# Exploring a nanobody interface on MutT

The surface this nanobody covers on the 8-oxo-dGTP diphosphatase MutT from Natroniella is a stretch of beta sheet bordered by helices and a loop. Aromatic side chains lie there among acidic and basic ones. All structures and contacts here are computed, and each reported effect rests on a structure model's assessment of the interface, with nothing measured.

Target: MIDVVAAVMVNEARQVFIAQRNKPQELAGMWEFPGGKIEEGESPKESLIREIKEELGVEIKITRFITESIYQYNFSKVRIFAYLAELSSGEIEVKEHNAASWVDLAELNNYQFVPADVEIVDQIKEELN

Starting nanobody: QVQLVETGGGLVQAGGSLRLSCAASGRPISEFHIAWFRQAPGTEREFVALIFTSGYADYADSVKGRFVISRDNDKNMAYLQMNSLKSEDTAIYYCGAIVPLRRGNYEDPAAVDYWGQGTQVTVSS

Modelled complex:
Amino acid sequence: MIDVVAAVMVNEARQVFIAQRNKPQELAGMWEFPGGKIEEGESPKESLIREIKEELGVEIKITRFITESIYQYNFSKVRIFAYLAELSSGEIEVKEHNAASWVDLAELNNYQFVPADVEIVDQIKEELN
Amino acid sequence: QVQLVETGGGLVQAGGSLRLSCAASGRPISEFHIAWFRQAPGTEREFVALIFTSGYADYADSVKGRFVISRDNDKNMAYLQMNSLKSEDTAIYYCGAIVPLRRGNYEDPAAVDYWGQGTQVTVSS
């Protein structure tokens, strides 16, 4: 099982940041909340700060925990620890994702999310509306 | 059902240390994420620290760097080591067990499935 973290970044307009995957092929074109693997010796919050800086070039402030979820892909089993966060400094640079957008909560239904992130989508729609 | 009993509270001088223990019975503590919350008079229960079944730990900003949460699944125990105590740490401390994959924010008291009865910590200046 692979342990990963995900950030639901919220701006002052109450929009959330989503990004489109380009790999692996099974998930290409699907949308996700940015994040990555927890490395040995890191807390989940430390991992998330590091991953967002690596992927998006920005600093975030984690505000609270959202949810824990597990999903079984053909290629791996993933456990996600999802956190609510705000941009604290920097301008987002999309380095590895195919596309990215700030979207209203009502627009989330227009995007095909990777299966592992569907629970996160459901949870934030209940909590942020 | 799991039962949780907190011990180790007491009166301590500011700058001092205490170690709280949370003993589980009825079910293995390894089945649960374990959290510490605290409540001062006239306030809501507030999140202090969380240790996942995996051993990852998260802390409230107010205690990060001063408190250390840990677990010993073989002894069916969880612990909160509290260092550099301040008067604002004065509260009743509660151990809570959270069933993994429970929906919602684990830092919210509403996410806790089983509570202990609490132990008083008083920090004098």
């Amino acid at each position: 099982m692979i342990d990963v973290v995900a950030a639901v970044m919220v701006n002052e307009a109450r929009q959330v940041f989503i990004a489109q995957r380009n790999k692996p092929q099974e998930l290409a074109g699907m949308w996700e909340f940015p994040g990555g693997k927890i490395e040995e010796g890191e807390s989940p919050k430390e991992s998330l700060i590091r991953e967002i800086k690596e992927e998006l070039g920005v600093e975030i402030k984690i505000t609270r925990f959202i949810t824990e979820s597990i999903y079984q892909y053909n290629f791996s089993k993933v456990r996600i620890f999802a956190y609510l966060a705000e941009l604290s400094s920097g301008e987002i640079e999309v380095k590895e994702h195919n596309a990215a957008s700030w979207v209203d909560l009502a627009e989330l239904n227009n995007y095909q999310f990777v299966p592992a992130d569907v629970e996160i989508v459901d949870q934030i729609k209940e909590e942020l509306n | 059902q799991v039962q949780l009993v907190e011990t180790g509270g007491g009166l301590v001088q500011a700058g001092g240390s205490l170690r709280l223990s949370c003993a589980a019975s009825g079910r293995p503590i390894s089945e649960f994420h374990i959290a510490w919350f605290r409540q001062a008079p006239g306030t809501e229960r507030e999140f202090v620290a969380l240790i996942f079944t995996s051993g990852y730990a998260d802390y409230a900003d107010s205690v990060k760097g001063r408190f250390v949460i840990s677990r010993d699944n073989d002894k069916n125990m969880a612990y909160l080591q509290m260092n550099s105590l301040k008067s604002e740490d004065t509260a009743i401390y509660y151990c809570g067990a959270i069933v993994p994959l429970r929906r919602g924010n684990y830092e919210d008291p509403a996410a806790v499935d089983y509570w202990g009865q609490g132990t008083q910590v008083t920090v004098s200046s």

Residues are numbered sequentially along each chain, without an antibody numbering scheme. Substitutions are always in the nanobody, and each mutant is built from and compared with the best design so far, initially the starting nanobody.

## Tyr56 to Asp, Leu101 to Tyr

What do an acid in CDR2 and a ring in CDR3 do?

Prediction: The pair is strongly damaging, leaving no reliable pose. Tyr56 had rested against target Ile38, Pro44 and Phe81 and hydrogen-bonded to Asp3, while Leu101 lay along target residues 68 to 70. Aspartate may suit that greasy, partly acidic pocket poorly.

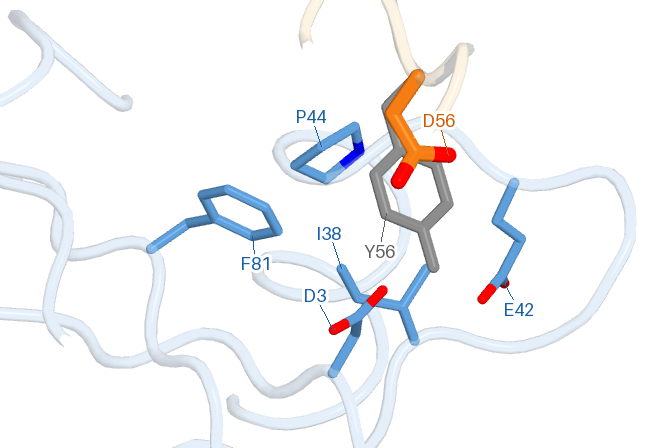
Tyr56 to Asp near target Asp3, Ile38 and Phe81, with old side chains gray, new ones orange and target residues blue. The close-ups each come from a single predicted structure, whose polar contacts are dashed; the text counts only contacts that most of the models share.

## Phe52 to Trp, Ser54 to Val, Tyr56 to Leu

How does this remodelled CDR2 fare?

Prediction: It is severely damaging. Phe52 had nestled against target Phe65 and Phe81, where tryptophan may be too large. With Tyr56's pocket and Ser54's glancing contact also affected, and no trustworthy pose, the cause stays open.

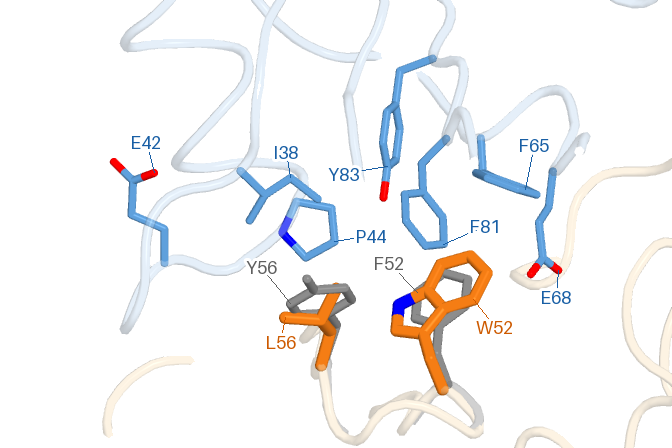
Tyr56 to Leu and Phe52 to Trp beside target Pro44, Phe65 and Phe81.

## Ala57 to Gln, Glu107 to Lys

What follows from a longer CDR2 residue and a CDR3 charge reversal?

Prediction: The effect is very damaging, and placement becomes uncertain. Ala57 only grazed the target, but Glu107 formed a salt bridge with target Lys45, which a lysine would probably repel.

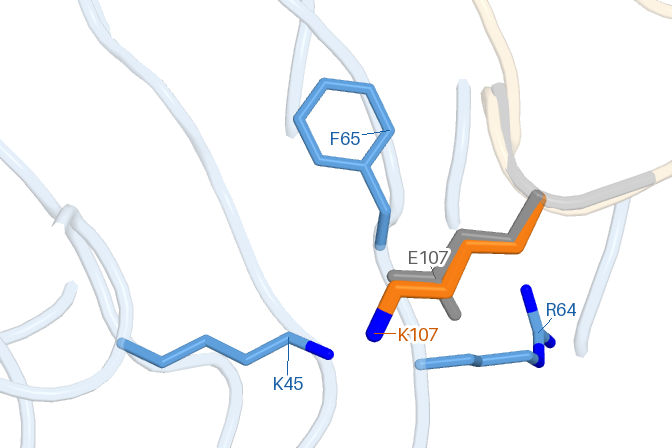
Glu107 to Lys, overlaid on the earlier pose, near target Lys45, Arg64 and Phe65.

## Ser54 to Arg, Pro100 to Lys, Asn105 to Tyr

What happens with two added positive charges and a ring?

Prediction: These are tolerated, with little net change, and are not carried forward. Arg54 and Lys100 replace marginal contacts with salt bridges to target Asp3 and Glu119, and Tyr105 touches target Arg64 as well as Phe65. However, Arg54 nears the like-charged target Arg79, and nanobody Phe52 and Tyr56 each lose an aromatic partner. Gains and losses may cancel.

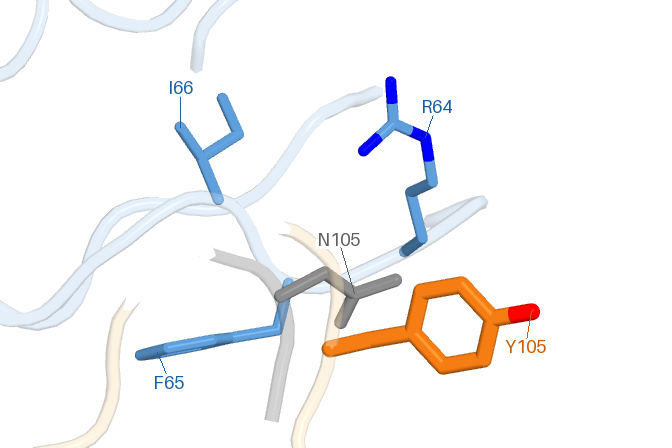
Asn105 to Tyr beside target Arg64, Phe65 and Ile66.

## Arg103 to Ser, Asn105 to Lys, Tyr106 to Val

How does CDR3 respond to these neighboring substitutions?

Prediction: They prove highly damaging, with no settled pose. Arg103 had paired with target Glu119 and Glu126, and both Asn105 and Tyr106 had leaned on target Phe65. Valine cannot replace the tyrosine's ring or its hydrogen bond to target Glu68.

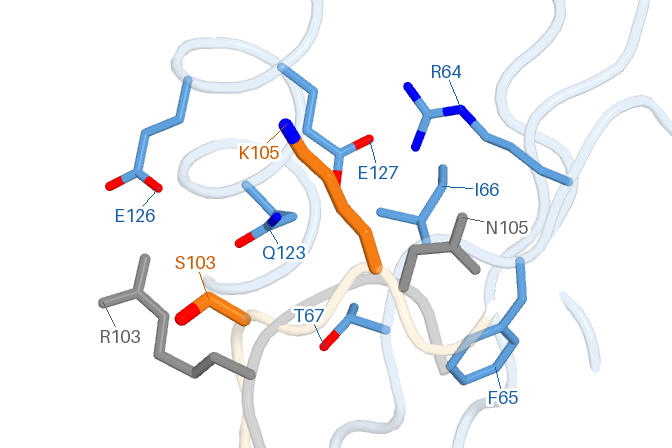
Arg103 to Ser and Asn105 to Lys near target Arg64, Phe65 and Glu126.

## His33 to Asn, Leu101 to Asn, Arg103 to Ser

What do compact polar residues bring to CDR1 and CDR3?

Prediction: They are clearly advantageous, and all three are carried forward. Asn33 keeps the hydrogen bond to target Glu68, Asn101 retains only target Ile70, and Ser103 trades its salt bridges for a hydrogen bond to target Gln123.

Nanobody Gly104 gains a backbone hydrogen bond with target Ile66, Asp58 forms a salt bridge with target Lys45, and Tyr106 shifts its hydrogen bond to target Tyr83. Smaller side chains may let the loop settle, though none can be credited individually.

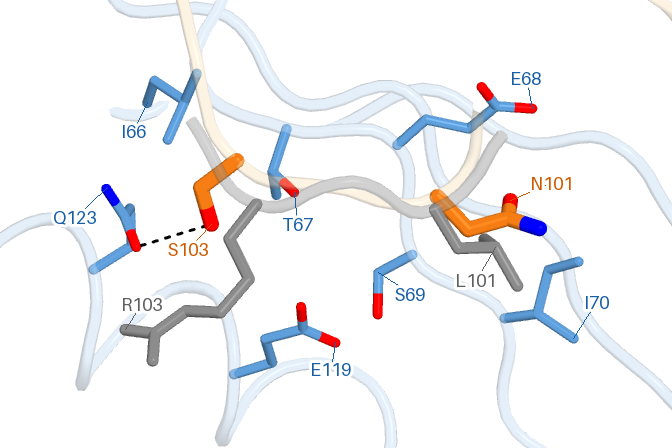
Arg103 to Ser and Leu101 to Asn near target Glu68, Ile70 and Gln123.

## Asn101 to His, Tyr106 to Trp

What is the effect of enlarging two CDR3 residues?

Prediction: It is markedly damaging, and no dependable pose emerges. Asn101 had touched target Ile70. Tryptophan lacks the hydroxyl that Tyr106 offered to target Tyr83 and may fit less well against Phe65.

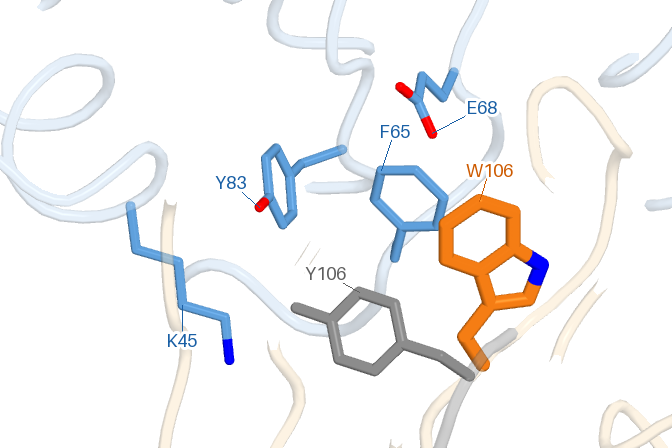
Tyr106 to Trp beside target Lys45, Phe65 and Tyr83.

## Asp58 to Glu, Asn101 to Leu, Ser103 to Arg

What if a longer CDR2 acid accompanies two original CDR3 residues?

Prediction: The combination is strongly damaging. Arg103 regains target Glu119 and Glu126, and Leu101 meets target Glu68 and Ser69. Glu58 loses the salt bridge to target Lys45 and bonds to Tyr83, which nanobody Tyr106 releases. That rearrangement may outweigh the restored charge pairs.

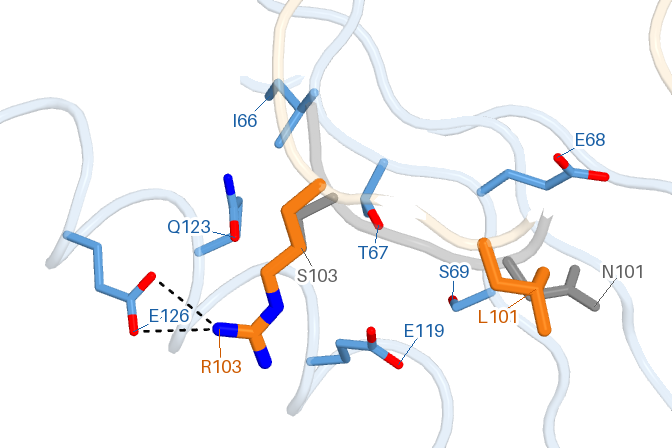
Ser103 to Arg and Asn101 to Leu near target Glu68, Glu119 and Glu126.

## Tyr56 to Arg, Asn105 to Tyr

How do a CDR2 base and a CDR3 aromatic combine?

Prediction: The result is very damaging, without a credible pose. Tyrosine at 105, where asparagine touched target Arg64, was tolerated in an earlier mutant. Suspicion therefore falls on Arg56, whose charge may sit badly against target Ile38 and Phe81.

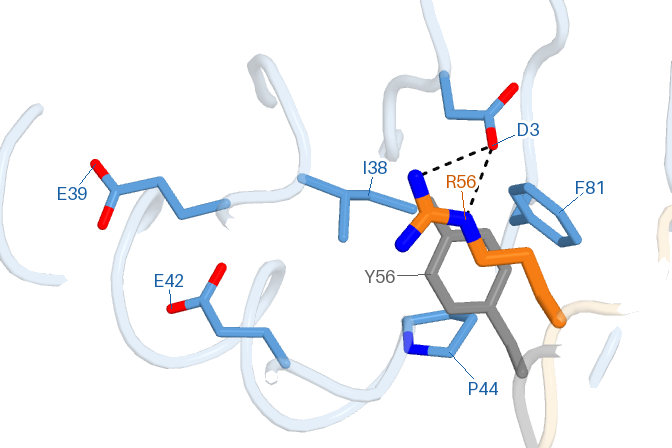
Tyr56 to Arg near target Asp3, Ile38 and Phe81.

## Ser54 to Thr, Asn105 to Met, Tyr106 to Gln

What comes of a branched CDR2 residue and two flexible CDR3 residues?

Prediction: This mutant is heavily damaging to the interface, leaving its pose unresolved. Ser54 made little contact and Asn105 touched target Arg64. Glutamine can hydrogen-bond, but probably cannot cover target Phe65 as Tyr106 did.

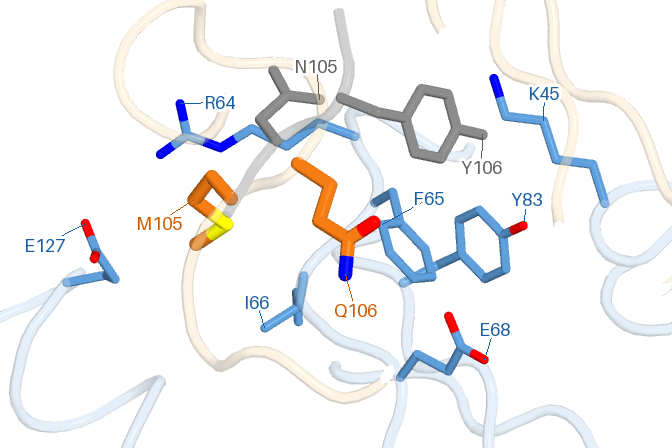
Asn105 to Met and Tyr106 to Gln near target Arg64, Phe65 and Tyr83.

## Asn33 to Gly, Tyr56 to Lys

What about glycine in CDR1 with lysine in CDR2?

Prediction: Together they are severely damaging, with no reliable placement. Glycine has no side chain to bond with target Glu68, and lysine again brings charge to the largely nonpolar pocket Tyr56 occupied.

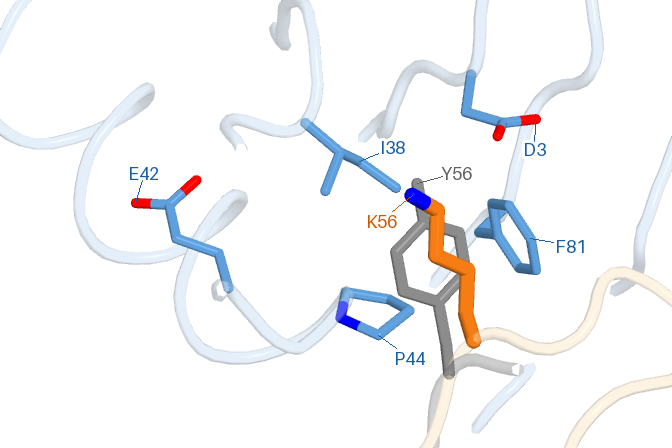
Tyr56 to Lys near target Asp3, Pro44 and Phe81.

## Asp58 to Tyr, Ser103 to Phe

How do aromatics behave at these CDR2 and CDR3 sites?

Prediction: They are highly damaging, and the model finds no convincing pose. Tyrosine cannot form Asp58's salt bridge with target Lys45, nor phenylalanine Ser103's side-chain hydrogen bond with target Gln123.

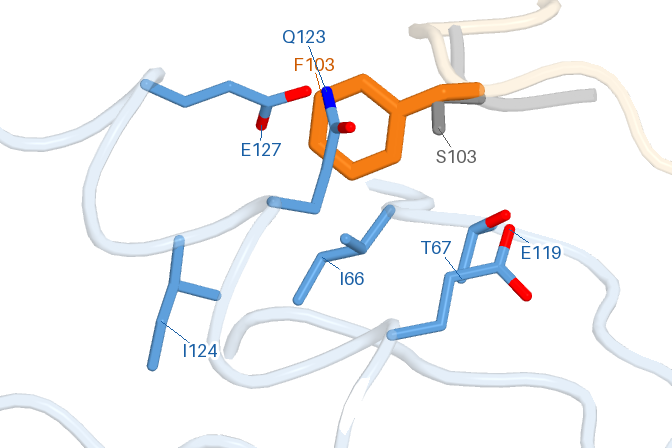
Ser103 to Phe, overlaid on the earlier pose, near target Thr67, Glu119 and Gln123.

## Tyr56 to Leu, Asn101 to Val

What do aliphatic residues do in CDR2 and CDR3?

Prediction: The pair is plainly advantageous, and both are kept. Leu56 gives up the hydrogen bond to target Asp3 but still touches it, along with Ile38, Pro44 and Phe81, suggesting that nonpolar fit matters most here. Leucine alone is thus unlikely to explain the earlier CDR2 mutant's loss.

Val101 leaves target Ile70 and has no steady partner. Nanobody Thr53 gains a hydrogen bond to target Arg79 and Arg102 a salt bridge with target Glu119, while the bonds from Ser103 and Gly104 disappear. Either substitution could drive the gain.

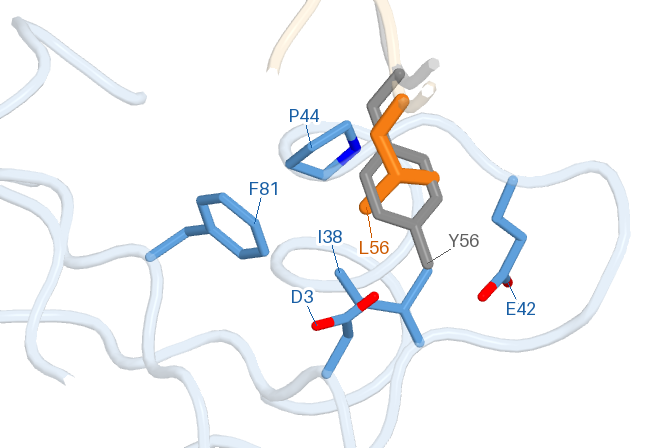
Tyr56 to Leu among target Asp3, Ile38, Pro44 and Phe81.

## Asn33 to Asp, Thr53 to Ala, Asn105 to Arg

What happens with one substitution in each CDR?

Prediction: The set is strongly damaging and yields no firm pose. Asp33 would face target Glu68 and Arg105 target Arg64, both potentially repulsive pairings. Alanine also removes the hydroxyl available to target Arg79.

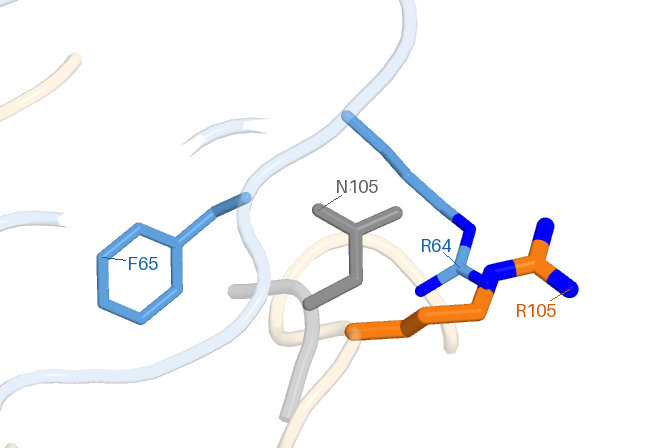
Asn105 to Arg beside target Arg64 and Phe65.

## Asp58 to Glu, Arg102 to Thr, Pro109 to Glu

How does a more acidic CDR2 and CDR3 surface fare?

Prediction: It is markedly damaging. Glu58 bonds to the backbone of target Lys45 instead of pairing with its charge, Thr102 loses target Glu119, and nanobody Thr53 releases target Arg79. Position 109 has no steady contact before or after, so the lost salt bridges are plausible causes.

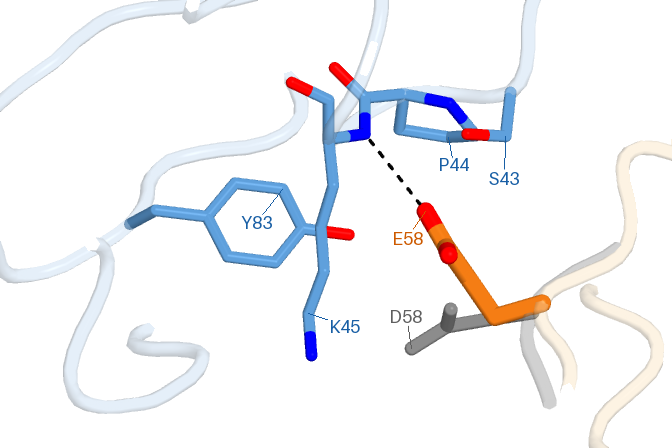
Asp58 to Glu near target Pro44, Lys45 and Tyr83.

## Asn33 to His, Val101 to Phe, Ser103 to Arg

What follows from larger residues in CDR1 and CDR3?

Prediction: The outcome is very damaging, with the pose left uncertain. Histidine previously bonded to target Glu68 as Asn33 does, and Val101 and Ser103 had little contact to lose. Crowding is possible, but the contacts do not explain this result.

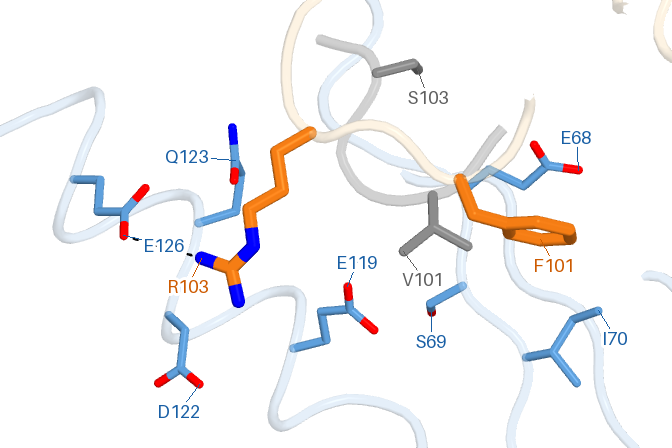
Ser103 to Arg and Val101 to Phe near target Ile70, Glu119 and Gln123.

## Phe52 to Met, Gly104 to Arg, Asn105 to Ser

What if CDR2 exchanges a ring and CDR3 a glycine and an amide?

Prediction: These substitutions are severely damaging, and no clear pose remains. Methionine may cover target Phe65 and Phe81 less well than a ring. Arginine could crowd the spot where Gly104 skimmed the target, and serine may fall short of target Arg64.

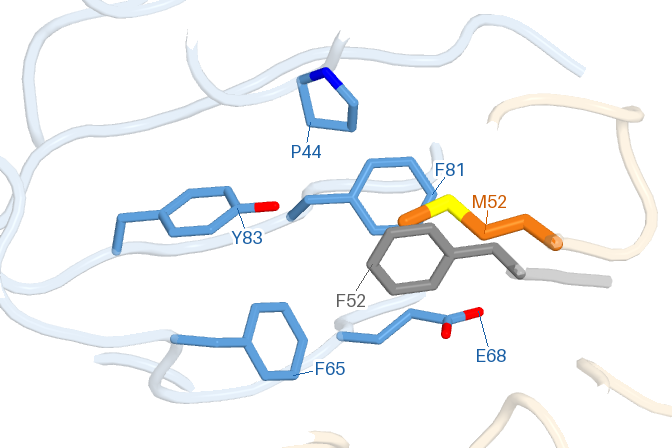
Phe52 to Met beside target Phe65, Phe81 and Tyr83.

## Thr53 to Ser, Asp58 to Glu

What do two conservative CDR2 substitutions do?

Prediction: They are strongly damaging, giving no dependable pose. Thr53 had bonded to target Arg79 and Asp58 to target Lys45. Every mutant with Glu58 fares badly, suggesting that the acid's length matters, although it never appears alone.

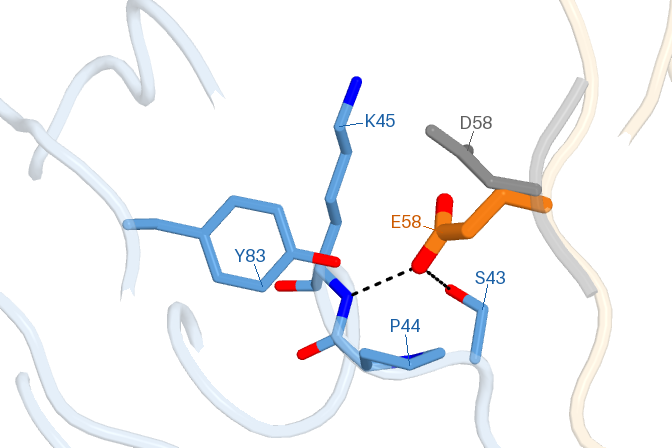
Asp58 to Glu near target Ser43, Pro44 and Lys45.

## The resulting design

The best design overall carries His33 to Asn, Tyr56 to Leu, Leu101 to Val and Arg103 to Ser. It is predicted to be far better than the start, with moderate confidence in its modelled interface.

Final nanobody: QVQLVETGGGLVQAGGSLRLSCAASGRPISEFNIAWFRQAPGTEREFVALIFTSGLADYADSVKGRFVISRDNDKNMAYLQMNSLKSEDTAIYYCGAIVPVRSGNYEDPAAVDYWGQGTQVTVSS

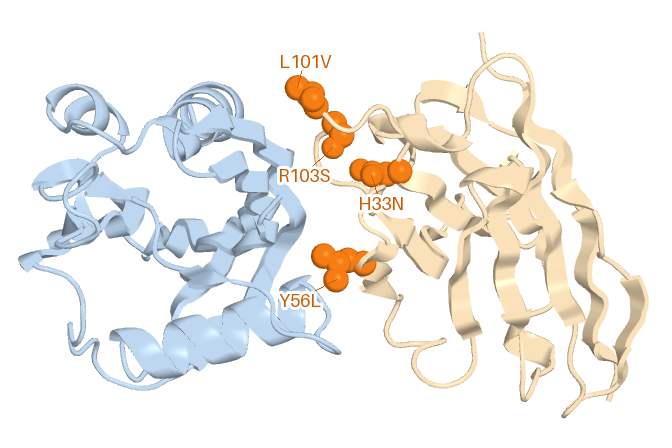
The final complex, with MutT pale blue, the nanobody pale orange and side chains that differ from the start as orange spheres.

## What does this surface want?

The predictions favor a nonpolar core: nanobody Phe52 against target Phe65 and Phe81, Leu56 in the pocket by target Ile38 and Pro44, and Tyr106 against target Phe65 and Tyr83. Around it, they favor Asp58 and Glu107 pairing with target Lys45, Arg102 with target Glu119, and neutral hydrogen-bonding residues at 33 and 53 for target Glu68 and Arg79. Compact residues are favored at 101 and 103, and Asn105 rests on target Arg64.

They disfavor charge at 56, replacing the aromatics at 52 and 106, lengthening Asp58, and placing like charges face to face. Because substitutions always come in groups, each preference is an inference.